# Side-chain edits in a minibinder against a Paenibacillus substrate-binding protein

The target was an ABC transporter substrate-binding protein from Paenibacillus, possibly a single domain of it. The site was largely helical and rich in hydrophobic residues, with strands and loops also contributing. The starting binder, 65 residues long, met it with two helices and their connecting loop.

Target sequence: MADYEKEAAEAREKIKQAIGNETVMFLRLSDKEVRYYSKRNYEVLYDDLGLQPPDSIPDPSDSMKVISLEVLPSINPDHIFFLTEDSAVSSEIQNSQLWKNLKAVKNNHVYMLDYGLWFQGPGGPIGQSKIIEETLKISSLIFAK

Starting binder sequence: SEELEERIEERRRIIRKLYSAIAEIKEMIPNAPGSSALLLIVMRFMLAKMASGNEKELEELEKKQ

Backbone model:
């Protein structure tokens, strides 16, 4: 990699141009729980790319904190990366009026990523080949619409 | 050994695939509509982290030759 720090600095600037000071939250839905992970689990995203976490909830002192769905409206982030595992539980929450009234949901700023594939995948070349294929598919769909 | 050589080539192959995908996404970012740039940039940098990890693993495997 010729210069990761230069690449990250350029990406920081592009993110600032695209979303300004808007906040970004990473949520995992598992076992009917909403899990909010501390930013040290996503250092590349928060520290290197300069994404801003929500102000209204402190960073978890442990690796993550379980929060109730009813807390989300008081946090109300501008962007949500939604790390999915269980489609039935995810569908039930996404159909709720509470979810639908979130700012990120109303503005279509919810980005769905498979948690198992992206964050707990096998870690070897086979799993990484699947991540590459999924990434290129998602990217091409952005421009097909 | 034959097994070691296969692991080395496998790492080289995935590294090439990762850099190819990173380059494709990087060219898409200037034209991304609205906040879609955020998603593309995040995915690109996750792939870059995977590439860095594979390069470290490849270096360790090559030392065993």
């Amino acid at each position: 990699m010729a210069d990761y720090e230069k690449e990250a600095a350029e990406a920081r600037e592009k993110i600032k141009q695209a979303i300004g000071n808007e906040t970004v939250m990473f949520l995992r839905l598992s076992d009917k729980e909403v899990r909010y992970y501390s930013k040290r689990n996503y250092e590349v995203l928060y520290d290197d790319l300069g994404l801003q976490p929500p102000d209204s909830i402190p960073d978890p002192s442990d690796s993550m904190k379980v929060i109730s769905l009813e807390v989300l409206p008081s946090i109300n982030p501008d962007h949500i990366f939604f790390l999915t595992e269980d489609s039935a539980v995810s569908s039930e929450i996404q159909n709720s009026q509470l979810w639908k009234n979130l700012k990120a949901v109303k503005n279509n700023h919810v980005y769905m990523l498979d948690y198992g594939l992206w964050f707990q995948g096998p870690g070897g070349p086979i799993g990484q080949s699947k991540i590459i294929e999924e990434t290129l598919k998602i990217s091409s769909l952005i421009f097909a619409k | 050994s034959e097994e070691l050589e296969e692991r080395i080539e496998e790492r080289r192959r995935i590294i090439r695939k990762l850099y190819s995908a990173i380059a494709e996404i990087k060219e898409m970012i200037p034209n991304a509509p609205g906040s879609s740039a955020l998603l593309l940039i995040v995915m690109r940098f996750m792939l870059a982290k995977m590439a860095s990890g594979n390069e470290k693993e490849l270096e360790e495997l090559e030392k065993k030759q």

All structures were computer models, and all effects on binding were predicted from them rather than measured. Each variant was built on and compared with the incumbent, the best design so far. Edits always refer to binder residues.

## Glutamine in place of Met28, arginine in place of Lys49

The predicted interaction with the target benefited from these edits. In the first helix, Gln28 kept methionine's contact with target Phe143 and added a hydrogen bond to Ser139. In the second, Lys49 had only grazed target Val44, whereas Arg49 rested against both it and Tyr4. Either gain could have helped, and both edits were carried forward.

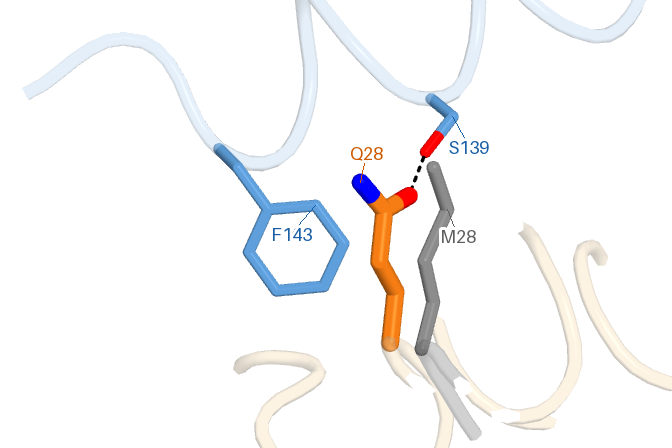
Glutamine (orange) in place of Met28 (gray), with target Ser139 and Phe143 (blue). Throughout, dashed lines are the polar contacts of just the one model drawn; a bond that most other predictions lack is treated as absent in the text.

## Glutamine in place of Glu10

One would expect this variant to bind about as tightly as the incumbent. Both side chains lay against target Pro125 from the first helix, suggesting that the charge mattered little there. Glu10 was retained.

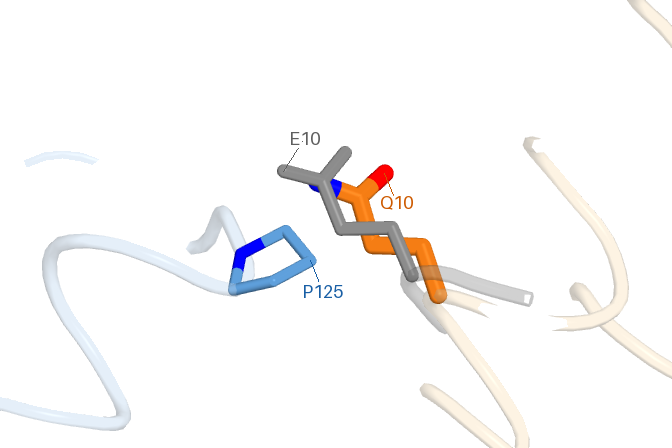
Glutamine in place of Glu10, with target Pro125.

## Methionine in place of Gln28, glutamine in place of Leu47

The modelled grip on the target loosened. Restoring Met28 removed the hydrogen bond to target Ser139. Gln47, in the second helix, traded leucine's nonpolar contact with target Thr135 for a hydrogen bond and touched Trp118. That bond may not have repaid the cost of shielding an amide from water, although the reversion could also have been responsible. Neither edit was kept.

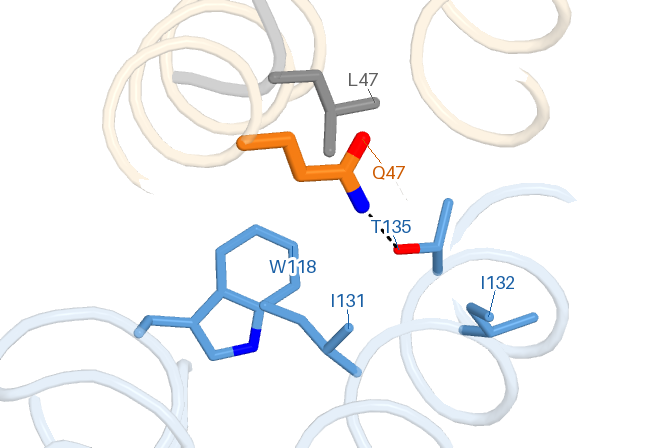
Glutamine in place of Leu47, with target Trp118, Ile131, Ile132 and Thr135.

## Arginine in place of Leu38, methionine in place of Leu39

This pair worsened predicted binding greatly, leaving no reliable placement of the binder. Early in the second helix, Leu38 had occupied a pocket formed by target Ile15, Ile19, His79, Phe81 and Tyr111, while Leu39 touched Tyr111 and Leu113. Forcing a charge into that mostly nonpolar pocket was the likelier cause. The incumbent stood.

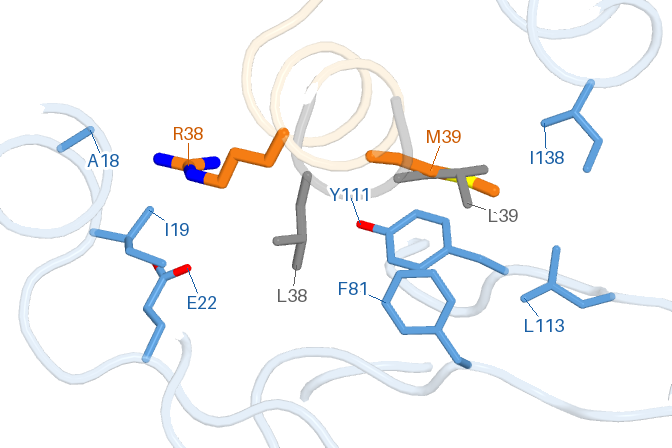
Arginine in place of Leu38 and methionine in place of Leu39, with target residues including Ile19, Phe81, Tyr111 and Leu113.

## Methionine in place of Lys26, tyrosine in place of Phe45

With these edits, the complex was predicted to be less stable. Met26, in the first helix, lost lysine's salt bridge to target Glu10. Tyr45, in the second, hydrogen-bonded to target Tyr4 and Asp48 but gave up phenylalanine's contacts with target Val44 and Leu45. The new polar bonds apparently did not offset the losses, and both edits were dropped.

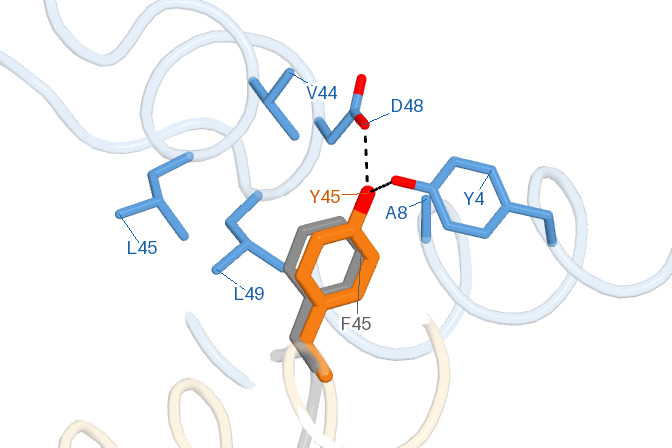
Tyrosine in place of Phe45, with target Tyr4, Ala8, Val44, Leu45, Asp48 and Leu49.

## Tyrosine in place of Met46

The computed interaction suffered. Met46 had reached from the second helix to target Trp118 and Phe119. Tyrosine hydrogen-bonded to the Trp118 backbone but lost Phe119, and binder Arg44 lost its salt bridge to target Glu10. A rigid ring probably fitted this space poorly, and the edit was not kept.

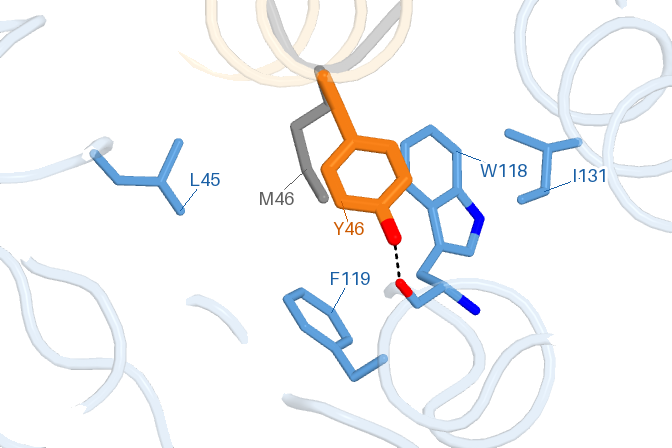
Tyrosine in place of Met46, with target Leu45, Trp118, Phe119 and Ile131.

## Histidine in place of Arg11, alanine in place of Leu40

One would expect this variant to bind more weakly than the incumbent. His11 lost the first-helix contact that arginine had made with target Pro125. In the second helix, Leu40 had spanned target Ser139, Ile142 and Phe143, whereas alanine reached only Phe143. Both shorter side chains thus covered less of the target, a plausible cause. Neither was adopted.

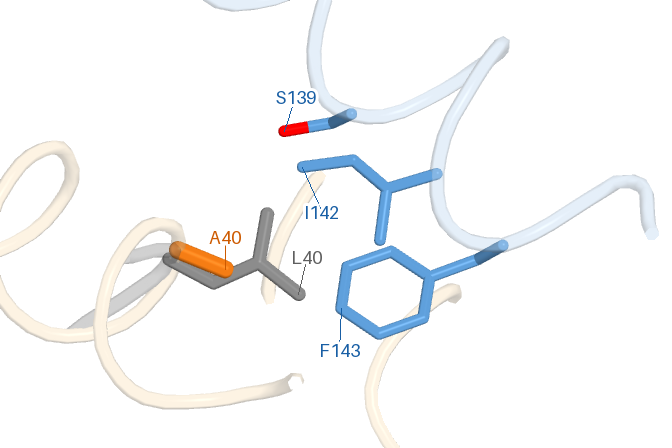
Alanine in place of Leu40, with target Ser139, Ile142 and Phe143.

## Tyrosine in place of Ile22, phenylalanine in place of Leu39

The predicted grip loosened, although both residues gained contacts. Ile22, in the first helix, had scarcely reached target Glu7, while tyrosine hydrogen-bonded to it and touched Met1. Phe39 added target Phe81 and Ile138 to leucine's partners. However, binder Lys26, Phe45 and Leu47 each lost a contact, suggesting that the added bulk disturbed the wider fit. The incumbent remained.

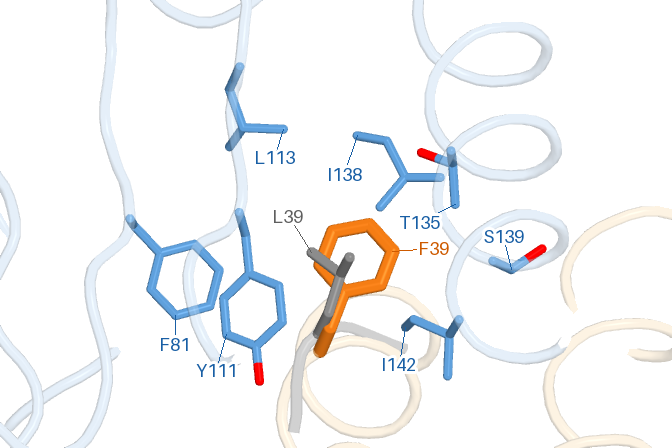
Phenylalanine in place of Leu39, with target residues including Phe81, Tyr111, Leu113 and Ile138.

## Serine in place of Gly53

This edit, late in the second helix, worsened predicted binding and was discarded. Neither residue touched the target consistently. Binder Leu39 lost its contact with target Leu113, but the contacts offered no clear explanation.

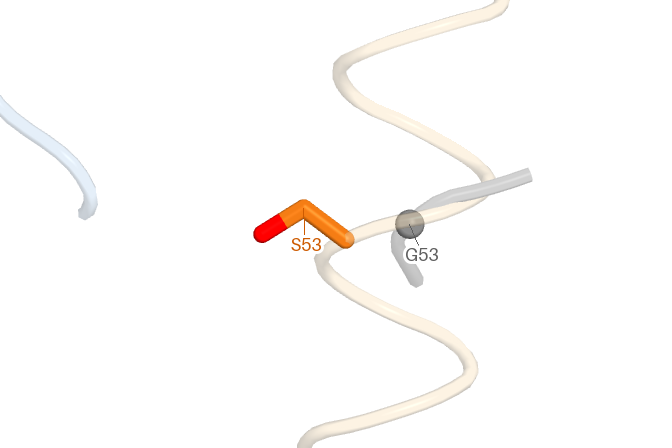
Serine in place of Gly53, with no target residue near enough to draw.

## Methionine in place of Leu38, lysine in place of Met50

With this pair, the modelled complex was about as stable as before. Met38 occupied much the same pocket as leucine, exchanging target Ile19 for Leu51, so a flexible nonpolar chain seemed acceptable. Further along the helix, Lys50 abandoned target Gln128 and Ile131, touching Leu117 and hydrogen-bonding to the backbones of Gly116 and Gly121. Gains and losses may have cancelled, and the incumbent was unchanged.

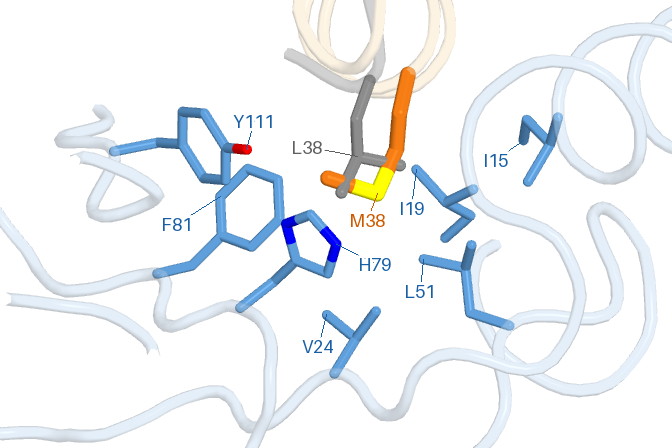
Methionine in place of Leu38, with target residues including Ile15, Ile19, Leu51, His79, Phe81 and Tyr111.

## Leucine in place of Phe45

The predicted interaction benefited from this single edit. Leucine kept target Tyr4, Ala8 and Leu49, released target Val44, Leu45 and Asp48, and gained Glu7. Binder Ala48 now also reached target Tyr4. The smaller side chain may have let the second helix settle closer to the target's first helix. This variant became the incumbent.

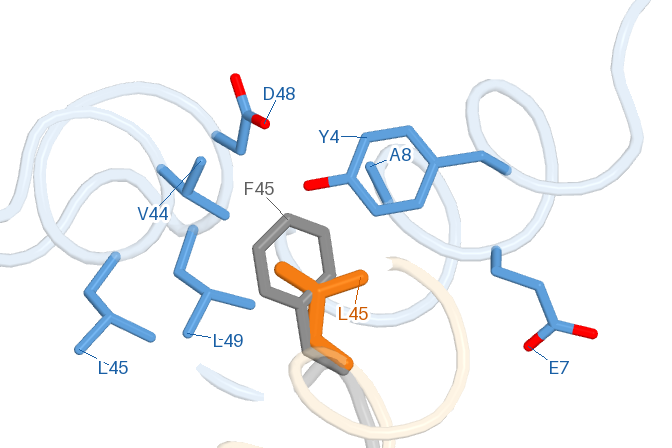
Leucine in place of Phe45, with target residues including Tyr4, Glu7, Ala8 and Leu49.

## Tyrosine in place of Leu38, alanine in place of Val42

One would expect this variant to bind far more weakly, and its position on the target was uncertain. Leu38 and Val42, a helical turn apart, had both touched target Phe81. Tyrosine may have overfilled the pocket, or alanine may have left a gap beside it. Both edits were dropped.

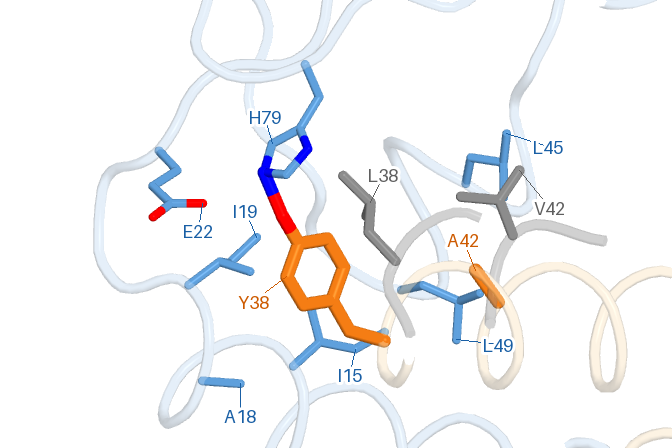
Tyrosine in place of Leu38 and alanine in place of Val42, with target residues including Ile15, Ile19, Leu49 and His79.

## Glutamine in place of Leu39, glycine in place of Met46

The modelled grip tightened. Gln39 kept target Tyr111, exchanged Leu113 and Ile138 for Phe81 and Ile142, and hydrogen-bonded to the backbone of Met112 on a target strand. Gly46 gave up methionine's contacts with target Leu45 and Phe119 and only brushed Leu117 and Trp118. Binder Lys17 also gained a hydrogen bond to target Ser129. The backbone bond, relief of crowding near Trp118, or both could explain the gain. The two edits were carried forward together.

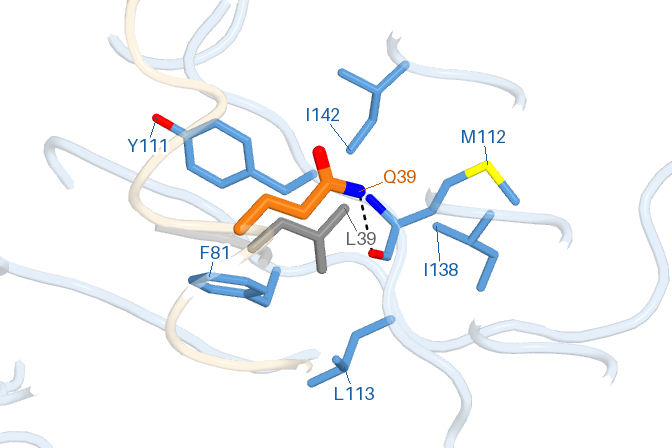
Glutamine in place of Leu39, with target Phe81, Tyr111, Met112, Leu113, Ile138 and Ile142.

## Phenylalanine in place of Gln39, isoleucine in place of Met50

This pair worsened predicted binding greatly. Phe39 kept glutamine's neighbours and added target Ile138, but its ring could not hydrogen-bond to the Met112 backbone. Ile50 kept target Gln128 and traded Ile131 for Leu117. The lost bond may have mattered, as may a stiff, branched residue at position 50, where flexible lysine had been tolerated. Neither edit was kept.

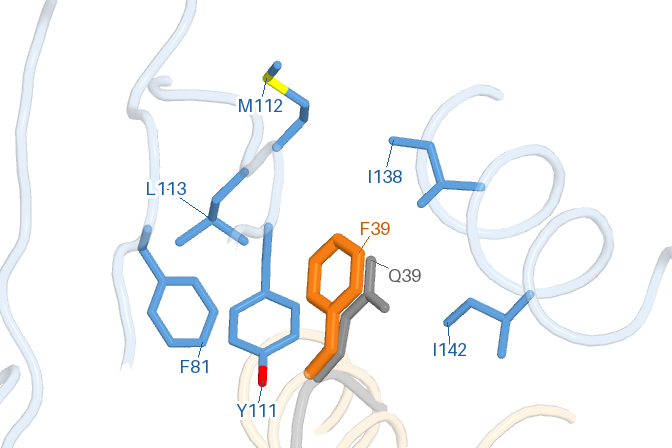
Phenylalanine in place of Gln39, with target Phe81, Tyr111, Met112, Leu113, Ile138 and Ile142.

## Histidine in place of Gln39, phenylalanine in place of Leu45

With these edits, the complex was computed to be less stable. His39 preserved the bond to the target Met112 backbone but lost Phe81. Phe45 exchanged target Asp48 for Ala11, and binder Pro33 in the loop left target Ile142 and Phe143. The result agreed with the earlier preference for leucine at position 45, though histidine may have contributed. The incumbent stood.

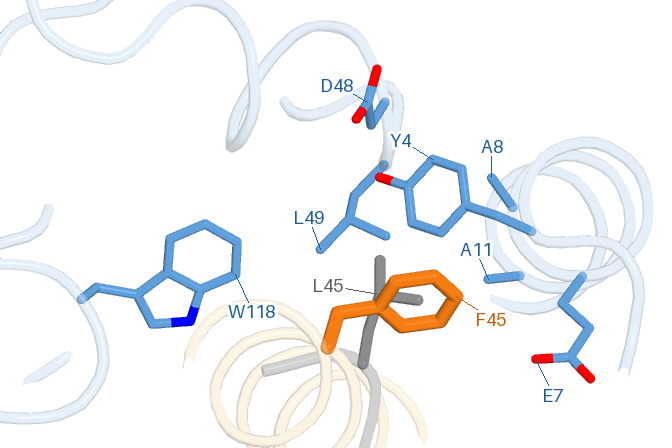
Phenylalanine in place of Leu45, with target residues including Tyr4, Ala8, Ala11, Leu49 and Trp118.

## Tryptophan in place of Ala21, phenylalanine in place of Leu40

The predicted interaction suffered greatly, and the binder shifted on the target. Ala21, in the first helix, had touched only target Leu136, whereas tryptophan also spread over Gly127, Gln128, Ser129, Ile132 and Glu133. Phe40 kept target Ser139 but lost Ile142 and Phe143. One or both rings probably pushed the binder out of its close fit, and both were discarded.

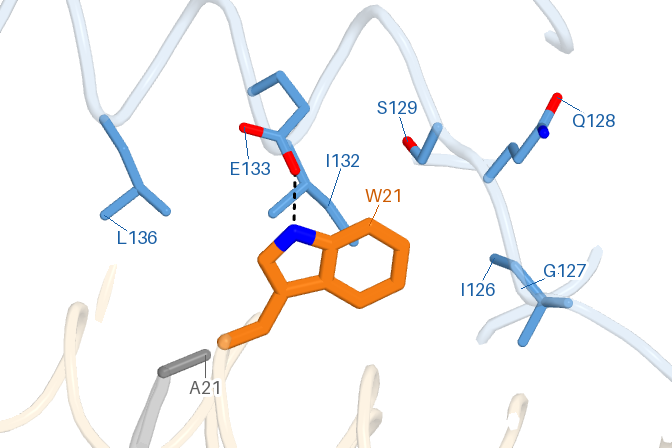
Tryptophan in place of Ala21, with target residues including Gln128, Ser129, Ile132, Glu133 and Leu136.

## Glutamate in place of Leu38, threonine in place of Asn54

One would expect this variant to bind far more weakly, and no dependable binding geometry emerged. Glutamate brought a negative charge to leucine's hydrophobic pocket, while threonine replaced a second-helix residue that had hydrogen-bonded to target Gln128. Given the similar result with arginine at position 38, the charge was the likelier cause. Neither edit was adopted.

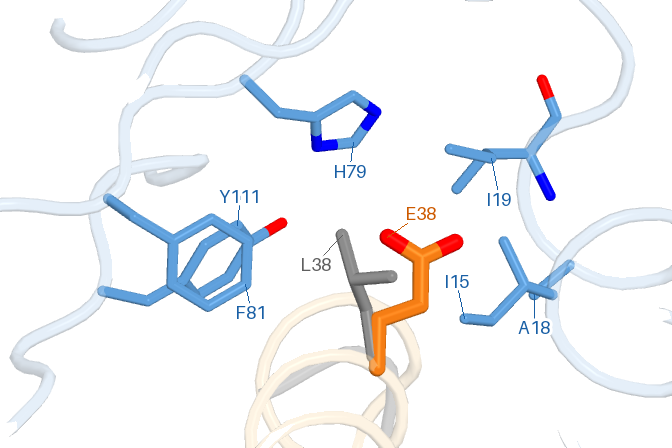
Glutamate in place of Leu38, overlaid on the incumbent's pose, with target residues including Ile15, Ile19, His79, Phe81 and Tyr111.

## The final design and the target's preferences

The best design carried Gln28, Gln39, Leu45, Gly46 and Arg49. It was predicted to bind far better than the starting binder, with a confidently modelled interface.

Final binder sequence: SEELEERIEERRRIIRKLYSAIAEIKEQIPNAPGSSALQLIVMRLGLARMASGNEKELEELEKKQ

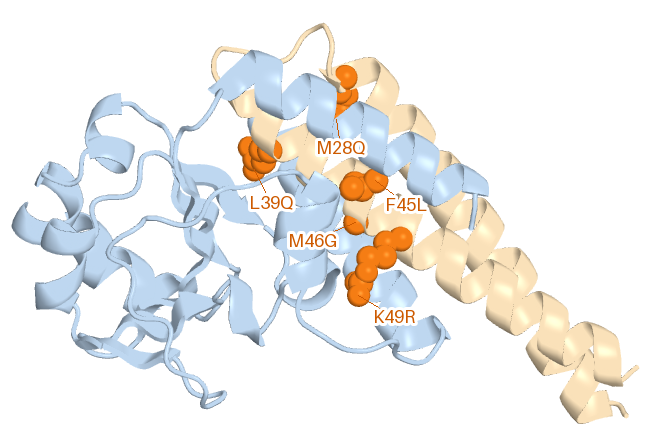
The final complex, with the target pale blue, the binder pale orange and side chains differing from the start as orange spheres.

The predictions favored a largely nonpolar second helix as the core of the interface. Position 38 suited leucine or methionine in the pocket around target Phe81 and Tyr111. Position 40 suited leucine against target Ile142 and Phe143, and position 45 preferred leucine to an aromatic ring beside target Tyr4 and Leu49. Binder Val42, Met43 and Leu47 extended this surface, while Ile14, Leu18, Ala21 and Ile25 in the first helix covered target Ile132 and Leu136.

Glutamine at 39, bonded to the target Met112 backbone, was favored together with glycine at 46. Glutamine at 28 was likewise favored together with arginine at 49, although its bond to target Ser139 was absent from the final model.

The predictions argued against tyrosine at 46 and serine at 53. From paired edits, and so less certainly, they also disfavored charge or tyrosine at 38, rings at 21, 39 and 40, and alanine at 40. Extra contacts from a bulkier side chain often came with weaker predicted binding, so the modelled site appeared to reward a close fit more than size.